Designing a nanobody against a halobacterial zinc finger protein

The starting design is a nanobody modelled against the small CPxCG-related zinc finger protein from Halobacteria, lying on it with all three CDR loops and part of its framework.

Target sequence: MANANAPDDIDWDEAARMELEPDAIHESNDGYFFDCPECGSPATIENIIEEGRCNGYLNEQVEGVDFDVENVSCSARLQLEMAYTSDPESET

Starting nanobody: QVQLQESGGGLVQPGGSLRLSCAASGRTEFITLMSWFRQAPGKEREFVAVANKGGSRIFYADSVQGRFTVSRDDAKNTVYLQMNSLKPEDTAVYYCAILRNDLSLNPELYWGQGTQVTVSS

Here is the predicted structure of the unmutated complex.
């Protein structure tokens, strides 16, 4: 099981799986993102790959606020799966 | 950049209600938290309420729990604060604050300029 962020003992076999259809992809001036299935925050491909999280996850206290950001942070763990097939080498 | 515009403040009697609004404009994609703070004269700014994007996690200061409700209209990039059962101690300038969290940048906190709420007989 590949794990980009070495998270705790997540059982990915038990995880909910969803297919990403083209109409679930959102475009902004800064790039493409999906909706996090748990919190609805943006989930960028880069953040999922590098952190295993949507953009609603906060791993550090945000300066200038006096509430515990983990109370409103997203706890979802995300993984992108790519399935792949190819033709056998062509015979001449 | 993000610009914030609060509105809805005013003078109200104890027990009354007000609804504050804060509209975000500019680079509003990747807004993940919308929140309210307040500052009474001579006091430190204090937290009031916060909501995440989907509204699945909402947190209030103890002093307003049960009287205030935060909500969001993401189509308008707007956060609201419904304030009921207002008390004189709720008198303050109310600020909205939003958190923008883009993978390629550190999380960014943006503040509005504030709207005055006065609760007096």
């Amino acid at each position: 099981m590949a794990n980009a962020n070495a998270p705790d003992d997540i059982d990915w076999d038990e995880a909910a799986r969803m297919e990403l259809e083209p109409d679930a992809i959102h475009e902004s001036n800064d790039g493409y993102f999906f909706d996090c299935p748990e919190c609805g925050s943006p989930a960028t491909i880069e953040n999922i790959i590098e952190e295993g999280r949507c953009n609603g996850y906060l791993n550090e206290q945000v300066e200038g606020v006096d509430f515990d950001v983990e109370n409103v942070s997203c706890s979802a763990r995300l993984q992108l799966e790519m399935a792949y097939t190819s033709d056998p080498e062509s015979e001449t | 950049q993000v610009q914030l515009q609060e509105s809805g403040g005013g003078l109200v009697q104890p027990g009354g209600s007000l609804r504050l609004s804060c509209a975000a404009s500019g680079r509003t994609e990747f807004i993940t938290l919308m929140s309210w703070f307040r500052q009474a004269p001579g006091k430190e700014r204090e937290f009031v309420a916060v909501a995440n994007k989907g509204g699945s996690r909402i947190f209030y200061a103890d002093s307003v729990q049960g009287r205030f409700t935060v909500s969001r209209d993401d189509a308008k990039n707007t956060v609201y604060l419904q304030m009921n059962s207002l008390k004189p101690e709720d008198t303050a300038v109310y600020y909205c604050a939003i958190l923008r969290n883009d993978l390629s940048l550190n999380p960014e906190l943006y503040w509005g300029q504030g709207t005055q709420v006065t609760v007096s007989s």

Numbering is sequential along each chain rather than by an antibody scheme. The structures and effects described here are computed predictions, plausible but untested by experiment.

In CDR1, Phe30 rests against the target's Phe33, Pro42 and Thr44, and Arg27 forms a salt bridge with target Asp30. CDR2 runs along target residues Cys39 to Ser41 and reaches its Val72. Framework residues Phe37 and Phe47 cover a hydrophobic patch made by the target's Val65 and Phe67, while Asn101 in CDR3 hydrogen bonds to the target backbone at Asn55 and Tyr57. This nanobody is the first working design, and each trial is compared with the working design of the moment.

The first trial combines Asp102Thr and Leu103Pro, and predicted affinity is far lower. Asp102 sat near the like charge of target Asp30, so replacing it might seem helpful, while Leu103 touched target Glu46 and Asn47. The variant has no reliable placement on the target, so its contacts cannot explain the result. Neither edit is kept.

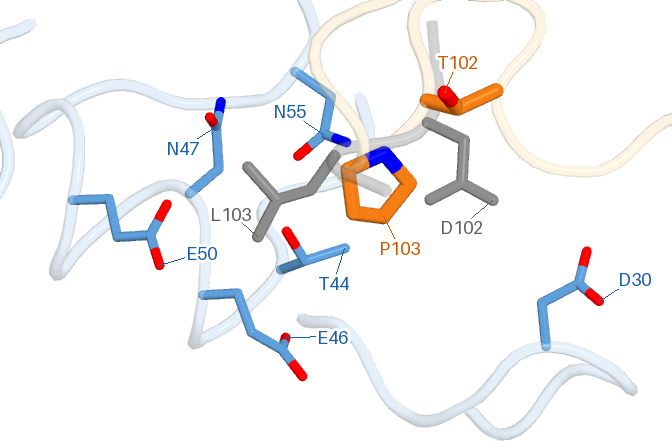
Leu103Pro and Asp102Thr overlaid on the earlier pose near target Asp30, Glu46 and Asn47, with old side chains gray, new ones orange and target residues blue. Throughout, dashed lines are the polar contacts of just the one model drawn; a bond that most other predictions lack is treated as absent in the text.

Asn52His leaves predicted affinity about the same. Asn52 only grazed target Cys39 and Val72, whereas histidine lies against Val72 and hydrogen bonds to the backbone of target Asn71. The nanobody also shifts, gaining contacts elsewhere but losing others, including that of its Phe30 with target Thr44. These may cancel out, and the edit is set aside.

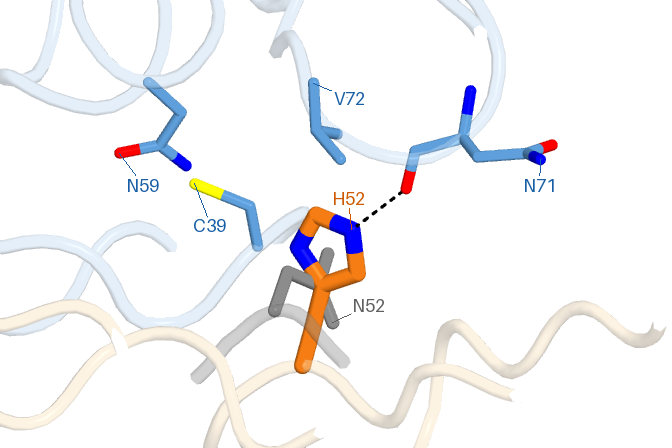
Asn52His beside target Cys39, Asn71 and Val72.

Leu109Phe makes no real difference to predicted binding. Leucine touched target Gly64 and Val65, and the ring touches Val62 and Val65. One hydrophobic contact apparently substitutes for another, so leucine stays.

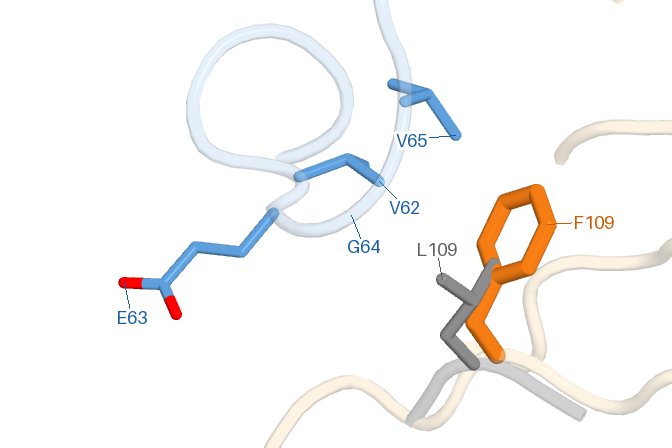
Leu109Phe beside target residues Val62 to Val65.

Together, Gly54Tyr, Leu99Phe and Asp102Asn are predicted to impair binding. Gly54 made a backbone hydrogen bond with target Cys39, Leu99 touched target Leu58 and Val62, and Asp102 lay near target Asp30. Added bulk could crowd either of the first two sites, but the variant's position is too uncertain to tell. All three are dropped.

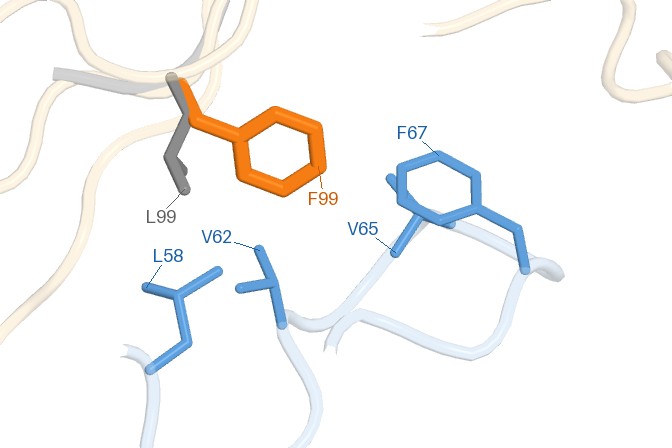
Leu99Phe overlaid on the earlier pose near target Leu58, Val62, Val65 and Phe67.

With Ser56His and Arg57Phe, predicted affinity is lower. Histidine reaches target Glu38 and Cys39 better than serine did, bonding to the Glu38 backbone. Phenylalanine lies against target Glu38, Cys39 and Cys74, but gives up arginine's contact with target Val72 and its hydrogen bond to the Ser73 backbone. Losing a positive hydrogen bond donor may be costly on such an acidic target. The pair is discarded.

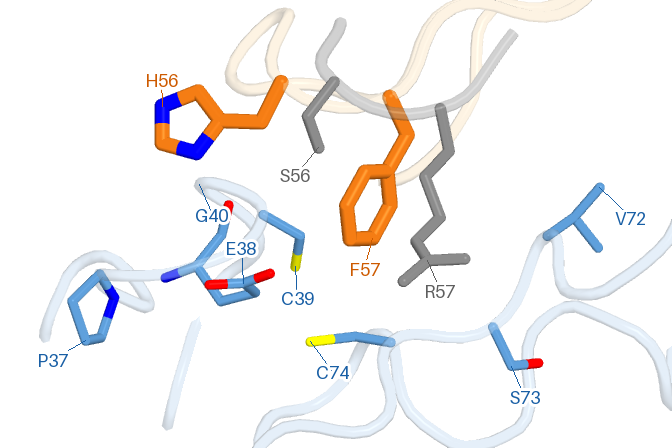
Ser56His and Arg57Phe near target Glu38, Cys39, Ser73 and Cys74.

Arg27Lys has little effect on predicted affinity. The salt bridge to target Asp30 fades to a glancing contact, which suggests it contributes little. The working design is unchanged.

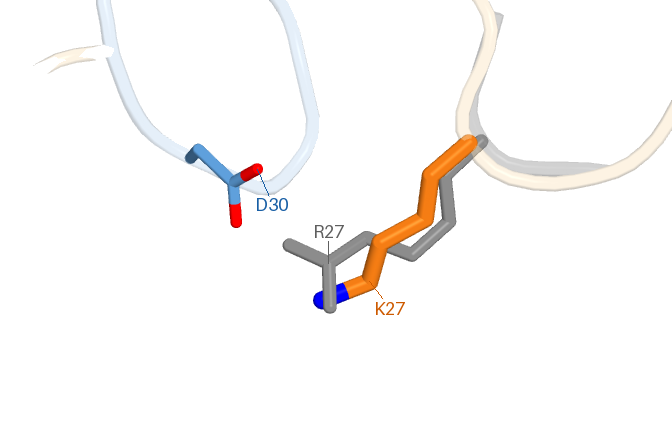
Arg27Lys beside target Asp30.

The next trial joins Asn52His, Leu103Pro and Pro107Leu, and is predicted to improve binding. The nanobody shifts, and His52 again meets target Asn71 and Val72. Pro103 leaves leucine's polar neighbours for target Ser28, Phe33 and Pro42, a site better suited to a nonpolar ring. Leu107 reaches target Leu58 and Gln61, where proline had no lasting contact. Since Asn52His alone was neutral, the gain probably needs one or both CDR3 edits. The first trial, which shared Leu103Pro, evidently did not rule proline out. All three edits enter the working design.

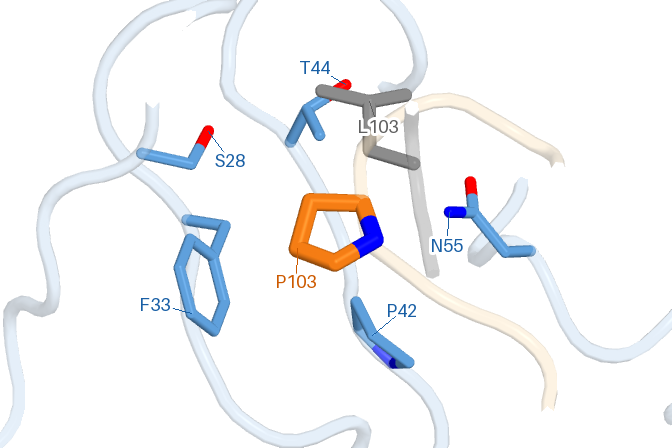
Leu103Pro near target Ser28, Phe33 and Pro42, with the old binder overlaid on the new pose.

Asn101Ala with Leu107Glu lowers predicted affinity. Alanine cannot make the hydrogen bonds Asn101 had with target Asn59 and the Asn55 backbone, and the neighbouring Asp102 loses its own backbone bond to that Asn55. Glu107 keeps target Leu58 but loses Gln61, and brings negative charge to an acidic partner. Either edit could be responsible, and neither is retained.

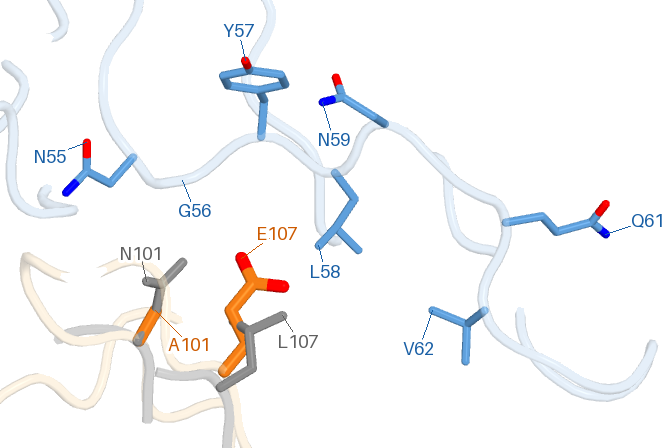
Asn101Ala and Leu107Glu along target residues Asn55 to Val62.

Predicted binding is essentially unchanged by Lys53Arg. Lysine simply touched target Gly40, while arginine adds a hydrogen bond to its backbone and a salt bridge with target Asp35. Exposed polar contacts compete with water, which may be why they earn so little. Lysine remains.

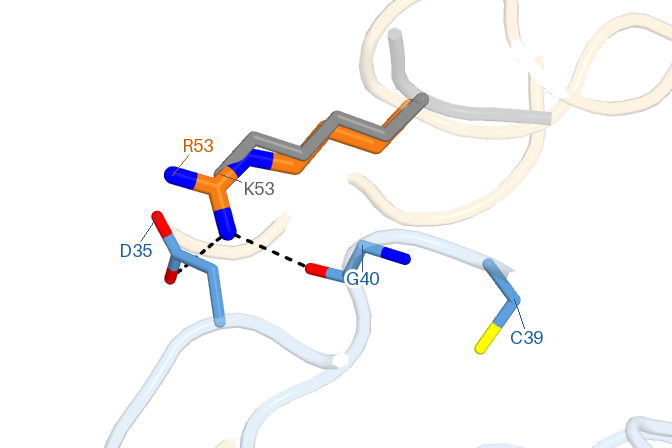
Lys53Arg beside target Asp35, Cys39 and Gly40.

For Ser104Gln, predicted affinity holds steady. Both residues hydrogen bond to target Asp30, and glutamine's extra contact with it brings no evident benefit. Serine is retained.

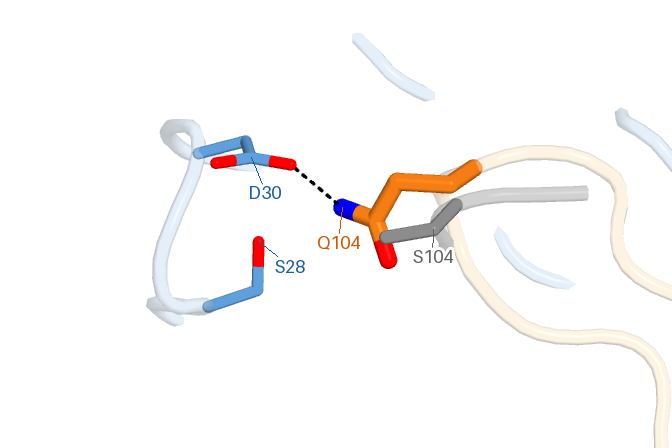
Ser104Gln near target Ser28 and Asp30.

Thr32Ser, Leu33Asp and Arg57Lys together are predicted to impair binding severely. Position 32 trades contact with target Ser41 for a hydrogen bond to target Asn59. Leu33 touched target Asn59, Phe67 and Val72, but aspartate keeps only Val72, putting a charge against a hydrophobic surface. Lys57 loses the salt bridge that arginine makes with target Glu38 in this pose. Both of these changes look costly, though their shares are unknown, and the set is rejected.

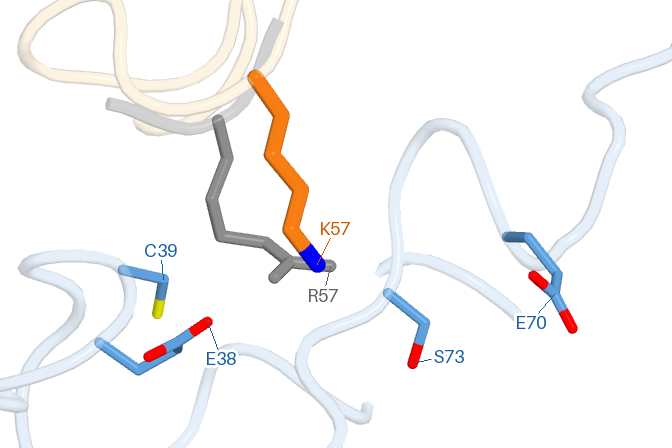
Arg57Lys near target Glu38, Cys39, Glu70 and Ser73.

Phe30Ile plus Leu33Lys gives much lower predicted affinity. The pair removes the ring that lay against target Phe33 and Pro42 and again puts a charge where leucine met target Phe67 and Val72. No dependable docking emerges, so lost hydrophobic contact is only a possible cause. Both edits are dropped.

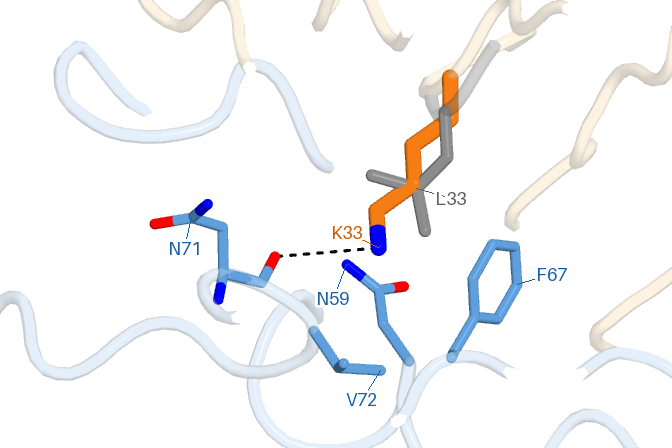
Leu33Lys near target Asn59, Phe67 and Val72.

The combination of Ser35Leu, Leu99Gly and Leu105Tyr is predicted to impair binding. Leu35 touches target Phe67, as serine did. Gly99 gives up leucine's contact with target Asn59 and Val62, and Tyr105 no longer meets target Asn55 and Leu58. Asn101 also loses its bond to the target's Asn55 backbone. CDR3 seems less well seated overall, and nothing is carried forward.

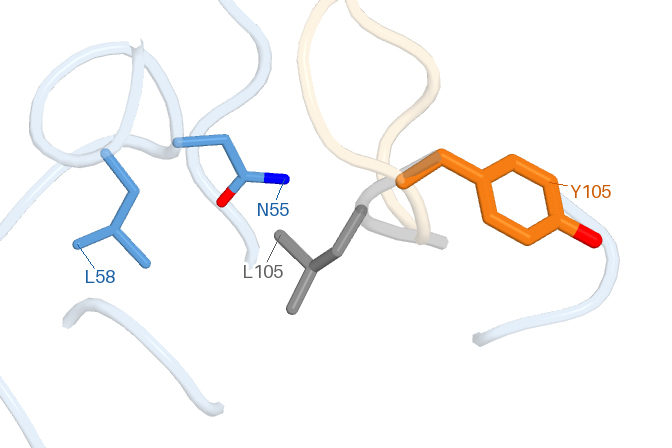
Leu105Tyr near target Asn55 and Leu58.

Predicted affinity falls with Ser104Leu and Leu107Thr. Leucine touches target Asp30 but cannot replace serine's hydrogen bond, and the shorter threonine keeps target Leu58 while losing Gln61. Glu107 lost that same contact, hinting that leucine matters here, although neither edit was tested alone. The working design stands.

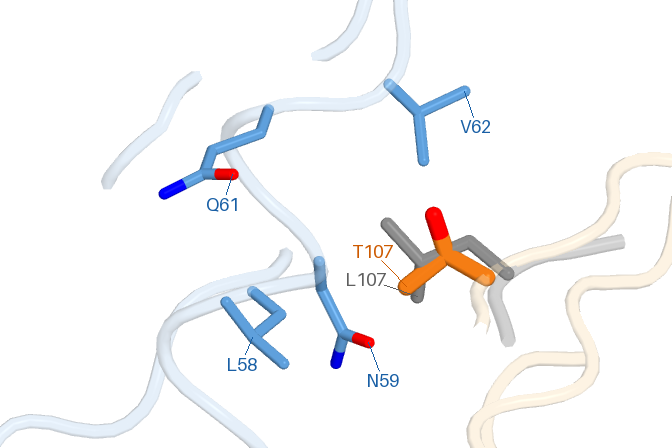
Leu107Thr near target Leu58, Asn59, Gln61 and Val62.

Leu33Val paired with Lys53Arg raises predicted affinity. Valine only brushes target Asn59 and Val72 and no longer reaches Phe67. Arg53 adds a hydrogen bond to the target's Gly40 backbone, and the nanobody's Phe59 gains contact with target Glu70. Lys53Arg alone was neutral, which points to valine or the combination. Perhaps a smaller, still nonpolar residue lets CDR2 settle more comfortably. Both edits join the working design.

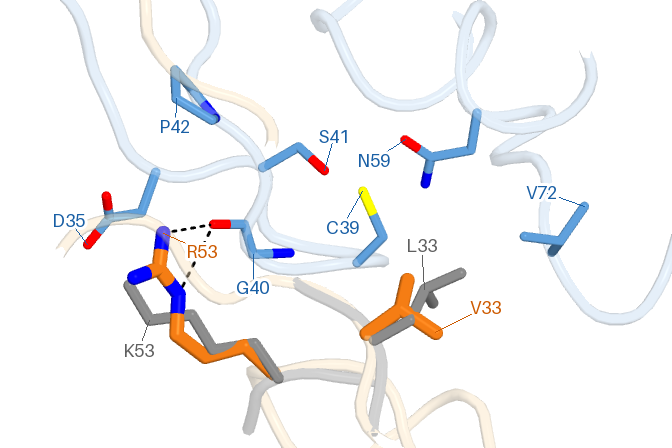
Leu33Val and Lys53Arg near target Asp35, Gly40, Asn59 and Val72.

Leu105Gly is predicted to improve binding. Leucine lay against target Asn55 and Leu58, which glycine scarcely reaches, and the nanobody's Phe59 loses target Glu70. The contacts do not explain the gain, though glycine may relieve crowding or allow a more favorable turn in CDR3. The edit is kept.

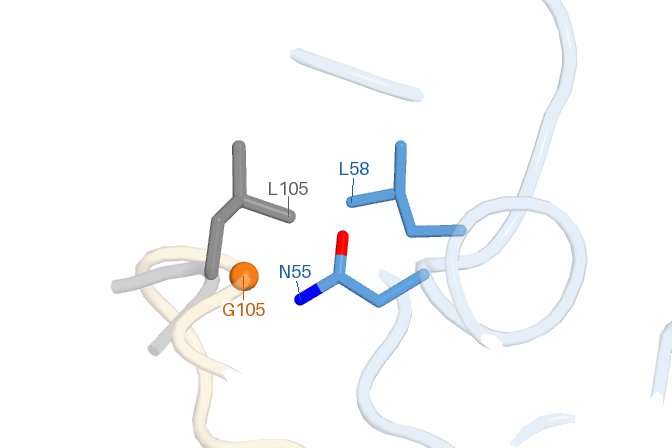
Leu105Gly beside target Asn55 and Leu58.

With His52Val and Pro103Tyr, predicted affinity drops sharply. His52 touched target Cys39 and Val72 and bonded to the Asn71 backbone, which valine's side chain cannot do. Pro103 fitted against target Ser28, Phe33 and Pro42, where tyrosine may be too large. The variant cannot be placed with any certainty, so these reasons are tentative. Neither edit is adopted.

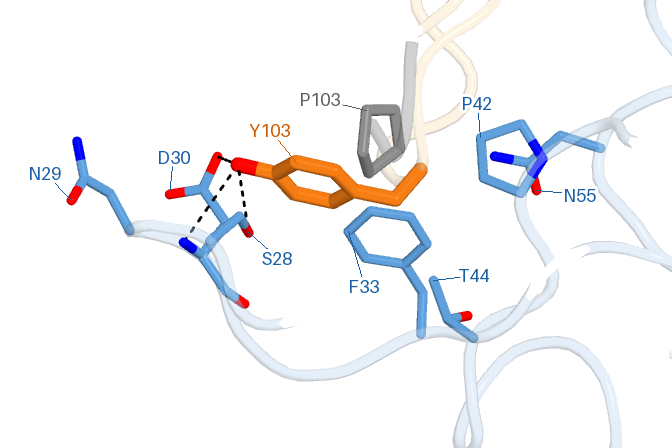
Pro103Tyr near target Ser28, Phe33, Pro42 and Asn55.

Gly55Ala and Arg100Ile are predicted to impair binding. Neither position holds a persistent target contact before or after, so the interface offers no explanation. Altered loop shape or lost positive charge might contribute. Both are discarded.

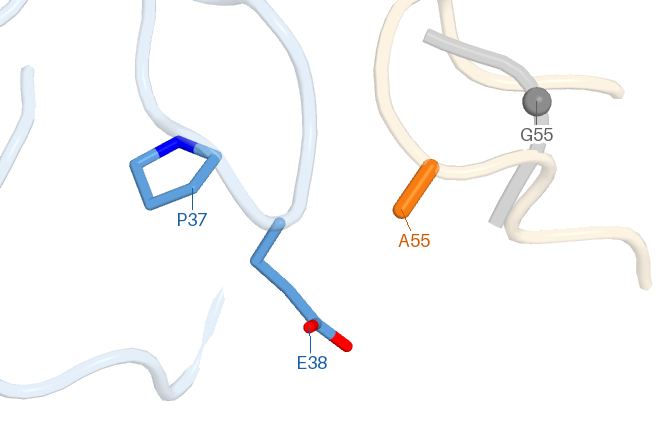
Gly55Ala near target Pro37 and Glu38.

The best design overall is the one reached with Leu105Gly, which also carries Leu33Val, Asn52His, Lys53Arg, Leu103Pro and Pro107Leu. Its predicted affinity is far higher than the starting design's, although the modelled interface is only moderately certain.

Final nanobody: QVQLQESGGGLVQPGGSLRLSCAASGRTEFITVMSWFRQAPGKEREFVAVAHRGGSRIFYADSVQGRFTVSRDDAKNTVYLQMNSLKPEDTAVYYCAILRNDPSGNLELYWGQGTQVTVSS

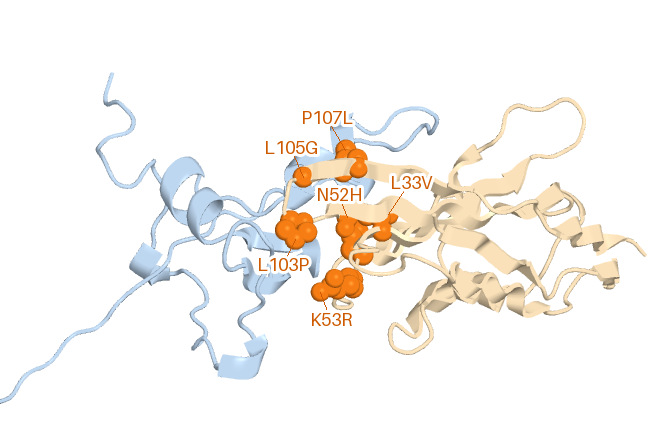
The whole final complex, with the target pale blue, the binder pale orange and side chains that differ from the start shown as orange spheres.

For this target, the predictions favor nonpolar cover over two patches. The target's Val62, Val65 and Phe67 are covered between the nanobody's Phe37, Phe47, Val50, Trp111 and leucines 99, 107 and 109, with phenylalanine also tolerated at 109. The target's Phe33 and Pro42 take the rings of the nanobody's Phe30 and Pro103.

Around these patches, the predictions favor hydrogen bond donors: His52 for the target's Asn71 backbone, Arg57 for its Glu70 and Ser73 backbone, Asn101 for its Asn55 and Asn59, and serine or glutamine at 104 for its Asp30. Arg53 suits target Asp35 and Gly40, though it brings no predicted gain alone. Small residues are favored at two nanobody positions, valine at 33 and glycine at 105, so more contact is not always better.

The predictions argue against a charge at nanobody position 33, polar replacements for Leu107, removal of the donors at 52, 57 and 101, and replacement of the glycines at 54 and 55. These warnings come from combined edits, so each is less certain than the outcome of its trial.